# Designing a minibinder against a DUF192 domain

The target is a DUF192 domain-containing protein from a Flavobacteriaceae bacterium: MMPLKNKILSFIVGLTALTSISCKQSGKTQLKPTKINRAFIHEGNLQLNSKGEQKSHEFFIEIADDDYQRATGLMDRQSMKDNQGMLFIFPTERPLNFYMKNTYIGLDLIFANDKAEIIHIHKYAKPLDLSSISSVFPAMYVFEVNAGLTDQLNIEIGDDFSFNYLDEK

The starting binder has 66 residues and three helices: NEEEDEAAEELRQLMLAILRKMIERAEGDEEKRRELEESYEEIASMNIDELKEYLREMGISVFKEP

Co-folded model of the target and the binder:
């Protein structure tokens, strides 16, 4: 235990004053779940890089970069294509907590730091599961894809991605 | 309590596993690797009370709803 300086501990402490934000809305519990058919909107492109295989994988993405979009996420969607995903962008790197409330698509959640490096992957998140899914370390990005894709594409912690917006409106 | 301690310990092991993988992938960047190794040792050396305080300060819940 030679180094007593803990840079990860120091920078994280400053951010925890901003609560963990549940990015999916707390719902009402009295109504039967209602299917709402929301179509996928191609808002950007994302290139997911597997360093182990030296390959890149291309996705069409929706981008959730404000409070409302992040709270809604992929809720009420019935399906998503394997070349589609949703990229959540937060204003700062922070501890994140997600859940699968009102989410019918099984997902892999890819948590990344402010350099878009993958720090944690939560695999096979179950539809409608209200359990909290933690980023474990501070994250600035979450990329959600169909459950099982990170295994299929051999995406691992330490891999990275890049993305771009399409046209502004 | 015992449930909280077990949950915190499970999270410690997950954090250490993540850091280990990041260290492996940081080849060619000695500064980054050194920083990750320091974080690994710090987290690994915490007693359970220190660990729970660290997780709480990070905003990571280790407790189930009452």
């Amino acid at each position: 235990m030679m180094p007593l300086k803990n840079k990860i501990l120091s920078f994280i402490v400053g951010l925890t004053a901003l609560t963990s934000i549940s990015c999916k809305q707390s719902g009402k519990t009295q109504l039967k779940p209602t299917k709402i058919n929301r179509a996928f909107i191609h808002e950007g492109n994302l290139q997911l890089n597997s360093k182990g295989e030296q390959k890149s994988h291309e996705f069409f993405i929706e981008i959730a970069d404000d409070d409302y979009q992040r709270a809604t996420g992929l809720m009420d969607r019935q399906s998503m294509k394997d070349n589609q995903g949703m990229l959540f962008i937060f204003p700062t790197e922070r501890p994140l907590n997600f859940y699968m409330k009102n989410t019918y698509i099984g997902l892999d959640l890819i948590f990344a730091n402010d350099k878009a490096e993958i720090i944690h992957i939560h695999k096979y998140a179950k539809p409608l599961d209200l359990s909290s899914i933690s980023s474990v370390f501070p994250a600035m990005y979450v990329f959600e894809v169909n459950a099982g894709l990170t295994d299929q594409l051999n995406i691992e912690i330490g891999d990275d991605f890049s993305f771009n917006y399409l046209d502004e409106k | 309590n015992e449930e909280e301690d077990e949950a915190a310990e499970e999270l410690r092991q997950l954090m250490l596993a993540i850091l280990r993988k990041m260290i492996e992938r940081a080849e060619g960047d000695e500064e980054k690797r050194r920083e990750l190794e320091e974080s690994y040792e710090e987290i690994a050396s915490m007693n359970i009370d220190e660990l729970k305080e660290y997780l709480r300060e990070m905003g990571i819940s280790v407790f189930k709803e009452p």

The site combines target strand residues E117 to H120, G158 and D159 with loop residues including V136, F137, P138, E156 and I157. Binder helix 1 lays L14, M15, I18, L19, K21 and M22 across its largely hydrophobic middle, with M58 and I60 alongside. Binder R25 and K32 pair with acidic target residues.

None of these binders has been made or assayed, so all structures and outcomes are predictions. Each step modifies the working design, meaning the best one so far.

## 1. M15→S

Binder M15, on helix 1, rests against target V136 and F137. Serine here is predicted to impair binding, so methionine stays. The variant cannot be placed reliably on the target, probably because serine is too short to cover those two residues.

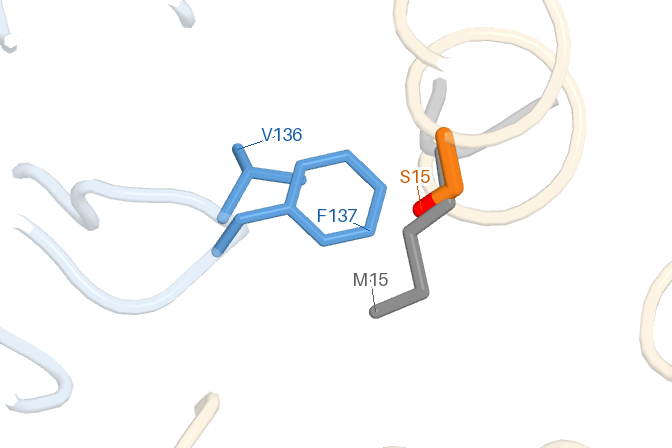
M15→S beside target V136 and F137, with the old side chain gray, the new one orange and the target blue. Here and below, any dashes link polar atoms that lie close in one sampled model; only those that persist from model to model count as bonds in the text.

## 2. R25→K

Binder R25, on helix 1, forms salt bridges with target E156 and D159 and touches G158. Lysine is expected to enhance affinity and joins the working design.

It keeps those contacts and adds one with target K51, while the binder shifts and its I60 meets target P95. Both side chains are positive, so the gain may reflect how the slimmer lysine lets the binder settle.

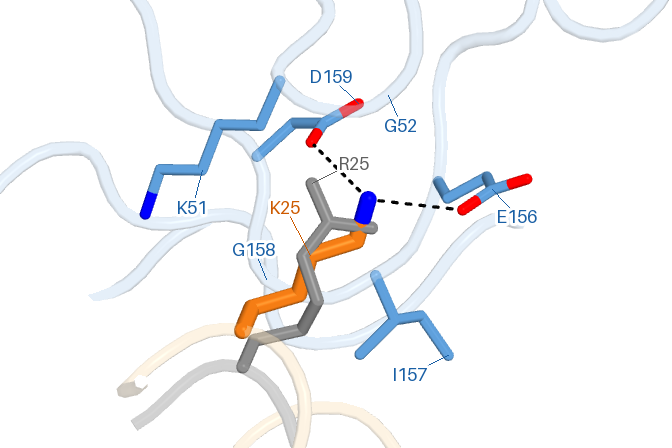
R25→K among target K51, E156, G158 and D159.

## 3. Q13→R, L14→M, I60→F

On binder helix 1, Q13 has no steady partner and L14 touches target V136. Binder I60, in the loop after helix 3, lies against target P95. The combination comes out ahead in the prediction and is kept.

R13 remains free, M14 retains V136, and F60 reaches both P95 and V136. The binder moves, taking its K25 off target G158. The broad aromatic ring plausibly covers more hydrophobic surface, but this step cannot separate the three replacements.

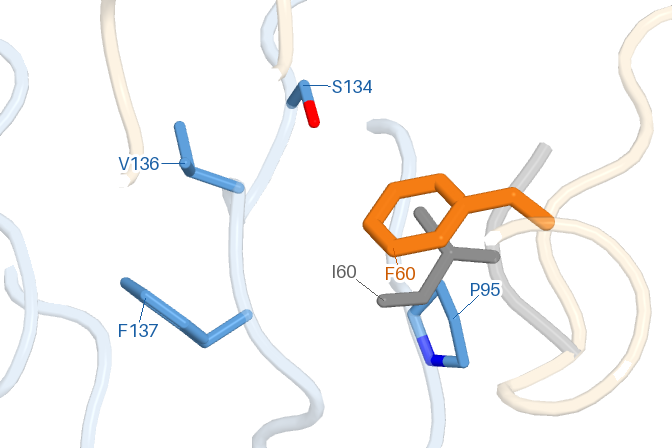
I60→F near target P95, S134, V136 and F137.

## 4. I18→M, M22→E, K32→A, Y54→M

Binder I18 nestles among target I119, H120, V136, F137 and I157, and its helix 1 neighbor M22 also touches I157. K32, on helix 2, pairs with target E117, while Y54, on helix 3, grazes target F11.

The set is predicted to destabilize the complex severely and is dropped. No dependable arrangement emerges. Reshaping a central side chain, placing a charge by hydrophobic surface and deleting a salt bridge could each contribute.

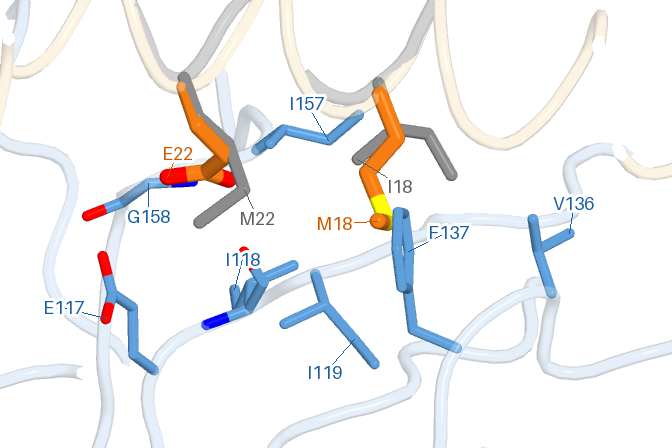
I18→M and M22→E with target I119, V136, F137 and I157.

## 5. I18→K, F60→Y, E65→L, P66→I

Binder I18 occupies the hydrophobic center, F60 covers target P95 and V136, and tail residues E65 and P66 make no lasting contact. By the model, this variant is far less likely to bind, and it is discarded. Its position on the target is uncertain. Burying a lysine is a reasonable suspect, though the other replacements may share the blame.

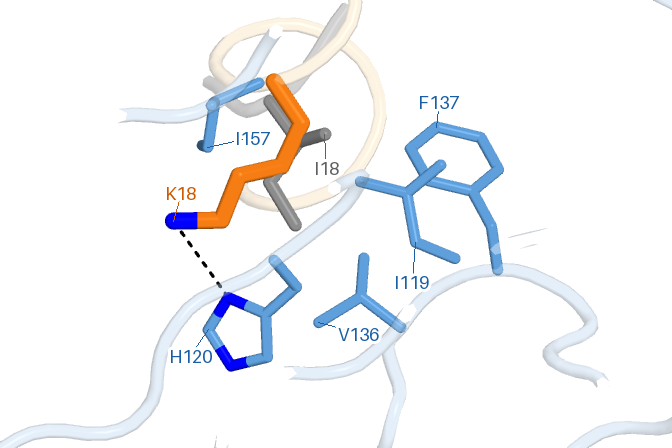
I18→K among target I119, H120, V136, F137 and I157.

## 6. M15→L, I18→A, M58→K, F60→K

Binder M15, I18 and F60 all meet the target surface around V136, while M58, on helix 3, touches target F11 and P138. These replacements are expected to reduce affinity sharply, so none is kept. The model finds no convincing fit, perhaps because shrinking the central residue and adding two charges removes too much of the binder's nonpolar face.

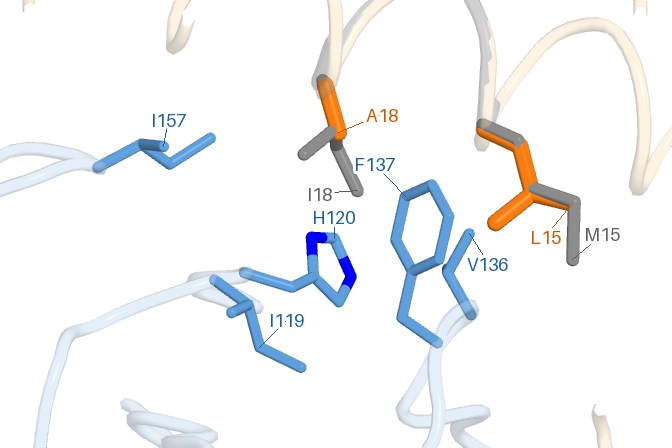
I18→A and M15→L near target H120, V136, F137 and I157.

## 7. I18→R

Here binder I18 changes alone, in its seat between target I119, H120, V136, F137 and I157. Arginine falls far behind in the prediction, and isoleucine remains. There is no trustworthy complex to inspect, but the loss traces to this one position. A long, charged side chain probably cannot fit there or find a partner to compensate for the water it would shed.

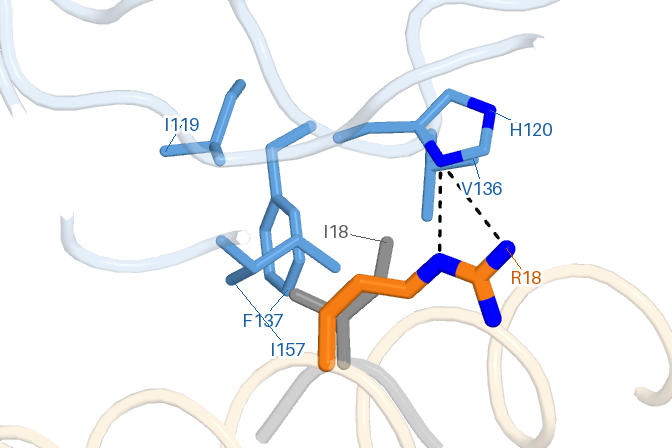
I18→R with target I119, H120, V136, F137 and I157.

## 8. M15→Q

Binder M15 still leans on target V136 and F137. Glutamine is predicted to stabilize the complex and is carried forward.

With the binder repositioned, Q15 touches both residues and adds a hydrogen bond to the backbone of target V136. Glutamine is about as long as methionine, so it likely preserves the packing while its amide reaches the main chain. Serine is also polar, but presumably lacks that reach.

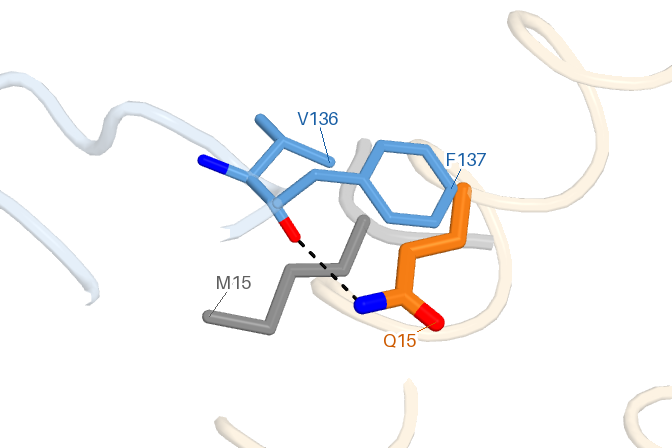
M15→Q beside target V136 and F137.

## 9. L11→M, Q15→Y, L19→S, K64→E

On binder helix 1, L11 brushes target S134 and V136, Q15 holds its backbone hydrogen bond, and L19 contacts target F137. K64, in the tail, has no regular partner. Modelled binding is greatly impaired, and the working design stands. The variant has no well-defined placement. Tyrosine may be unable to reproduce the amide's bond, and serine may leave F137 less covered.

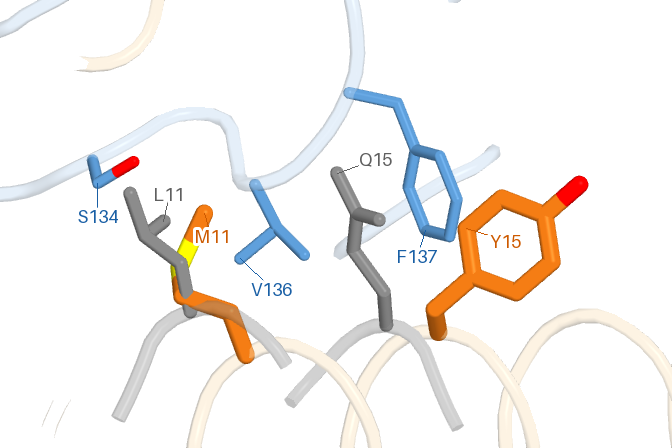
Q15→Y and L11→M near target S134, V136 and F137.

## 10. V62→A

Binder V62 lies in the terminal loop without a steady target contact. Predicted binding is essentially unchanged, so valine stays. The binder shifts, but alanine finds no partner either, suggesting that this side chain matters little to the interface.

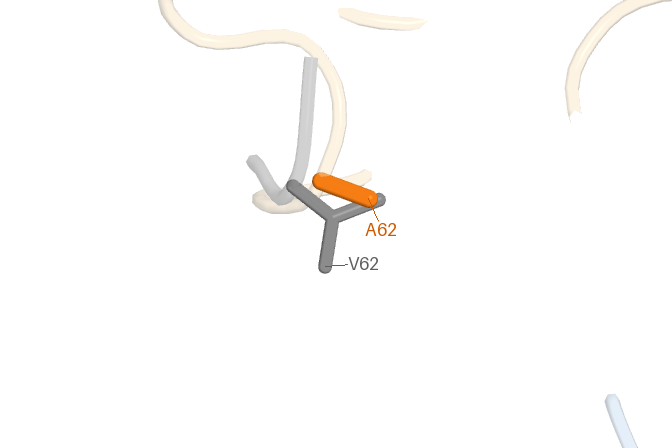
V62→A, with no target residue close enough to draw.

## 11. Q15→E, I18→V, K21→R, K25→E

All four sit on binder helix 1. Q15 bonds to target V136, I18 fills the center, K21 lies along target I157, and K25 pairs with target E156. A large loss of affinity is expected, and the set is rejected.

No reliable binding mode appears. Glutamate at binder position 25 would probably repel target E156 and D159, and at 15 it lacks glutamine's hydrogen bond donor. The milder I18→V and K21→R cannot be judged separately.

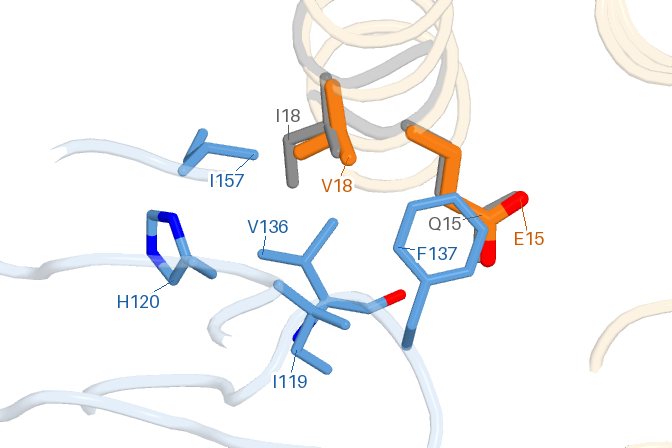
I18→V and Q15→E with target I119, H120, V136 and F137.

## 12. R34→H, E37→Q, M58→L, V62→A

Binder M58 touches target P138, whereas R34 and E37 on helix 2 and V62 in the loop have no consistent contact. This variant is more likely to bind, by the model, and becomes the working design.

L58 keeps P138 and the other three remain unengaged. As the binder shifts, its M22 trades target I119 for E117. These contacts do not explain the gain, though V62→A was neutral alone, which points toward the other replacements.

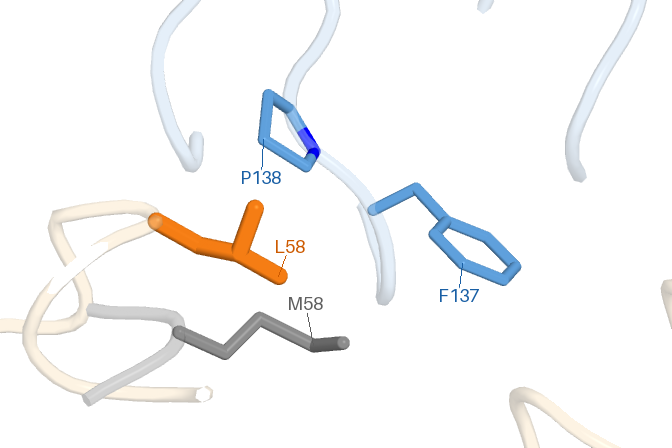
M58→L beside target F137 and P138.

## 13. I18→G, K25→R, F60→L, S61→P

Binder I18 holds the center, K25 bridges to target E156 and D159, and F60 now spans target P95, V136 and F137. Its loop neighbor S61 is free. The variant comes out far behind in the prediction and is set aside.

G18 only grazes target I157, and L60 loses F137. R25 keeps the salt bridges and adds target G158, while P61 stays unengaged. Binder M22 moves from target E117 to I119 and F137, apparently without making up for the lost packing.

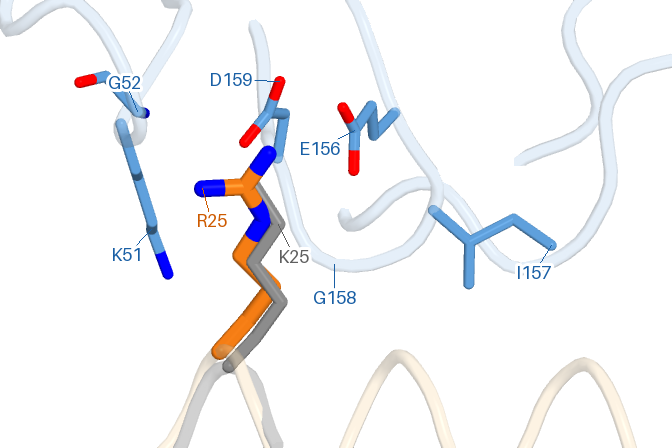
K25→R among target K51, E156, G158 and D159.

## 14. E4→I, Q15→E, K52→R, L58→I

Binder Q15 contacts target F137 and bonds to the V136 backbone, and L58 meets target P138. E4 on helix 1 and K52 on helix 3 have no steady partners. The replacements are predicted to destabilize the complex strongly and are not adopted.

The binder's placement becomes unclear. As in step 11, exchanging the amide at position 15 for a charge may be costly, but the branched isoleucine at 58 could also fit poorly.

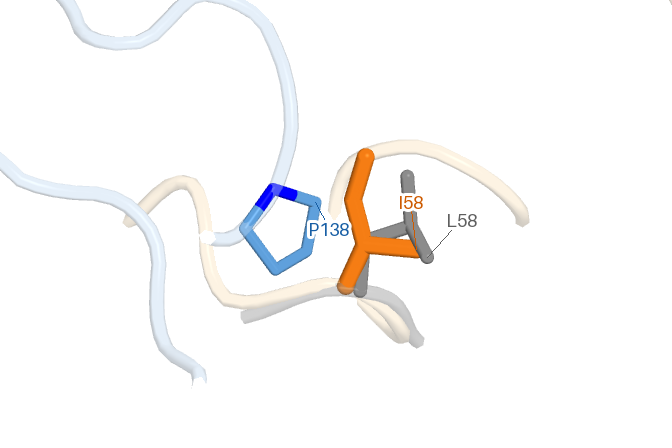
L58→I next to target P138.

## 15. I18→G, K25→R, H34→R, F60→I

Binder I18 sits in the hydrophobic center, K25 at target E156 and D159, and F60 over target P95, V136 and F137. H34 makes no stable contact. Expected affinity drops steeply, leaving the working design as it is.

G18 scarcely reaches target I157, and I60 gives up V136. R25 retains the salt bridges and gains target G158, R34 stays free, and binder M22 again leaves target E117 for I119 and F137. Glycine is the likeliest cause, since it empties the center and tends to weaken helices, but it is not isolated here.

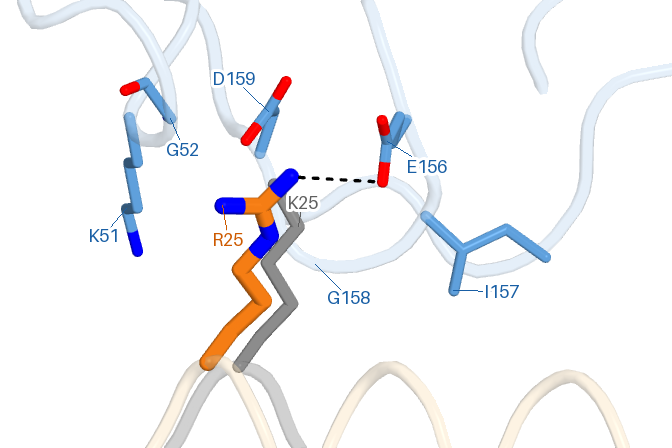
K25→R near target E156, I157, G158 and D159.

## 16. A17→E, E24→K, S61→E, E65→N

Binder A17 and E24 are on helix 1, S61 and E65 are in the terminal loop, and none steadily touches the target. Together the replacements are predicted to improve binding, and all are kept.

The new residues make no lasting contacts either. The binder resettles, with M22 leaving target E117 and I157 for I119, and K25 regaining target G158. An indirect effect of surface charge is possible, but the contacts give no clear cause.

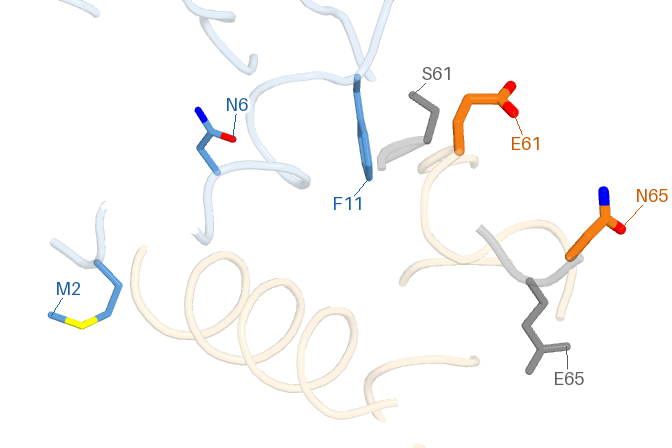
S61→E and E65→N with target M2, N6 and F11.

## 17. F60→L

The ring of binder F60 lies across target P95, V136 and F137. Leucine is expected to reduce affinity, so phenylalanine is retained. L60 keeps P95 and V136 but misses F137, and binder Q15 loses its packing against V136. The smaller side chain seems unable to span this surface as the ring does.

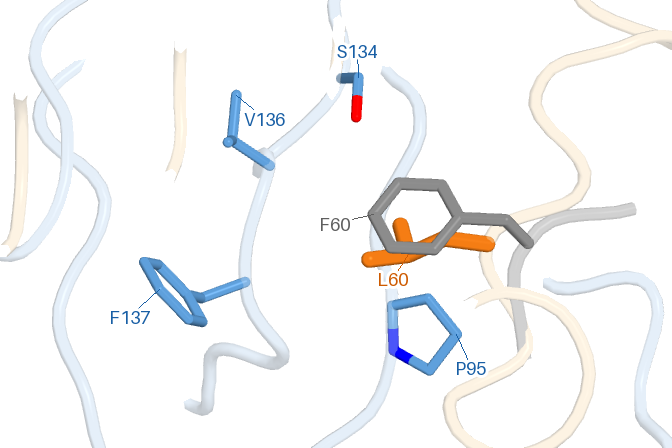
F60→L near target P95, S134, V136 and F137.

## What this target wants from a binder

The best design is the one from step 16, far ahead of the start in the prediction and with a confidently modelled interface: NEEEDEAAEELRRMQLEILRKMIKKAEGDEEKRHELQESYEEIASMNIDELKEYLRELGFEAFKNP

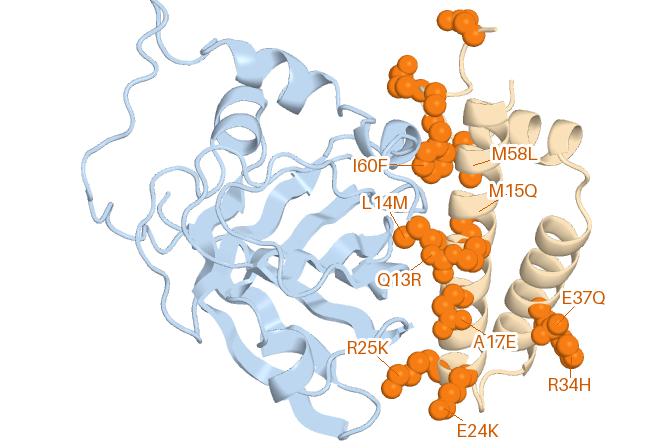
The whole final complex, with the target pale blue, the binder pale orange and side chains that differ from the start as orange spheres.

The predictions favor a helix with isoleucine at binder position 18, seated among target I119, H120, V136, F137 and I157. Arginine alone there is predicted to be very damaging, and every combination replacing I18 also falls far behind. Binder L11, M14, L19, M22, L58 and the aliphatic part of K21 supply the surrounding packing, although their individual contributions are untested.

At binder position 15, the model prefers glutamine, which both packs and hydrogen bonds to the target V136 backbone. At 60 it prefers phenylalanine to leucine for covering target P95, V136 and F137. The acidic edge is met by positive side chains: lysine, ahead of arginine, at binder 25 for target E156 and D159, and binder K32 for target E117.

The predictions argue against charge at binder position 18, serine at 15 and a smaller side chain at 60. With less certainty, since they appear only in combinations, avoid also a small residue at 18 and acidic residues at 15, 22 or 25.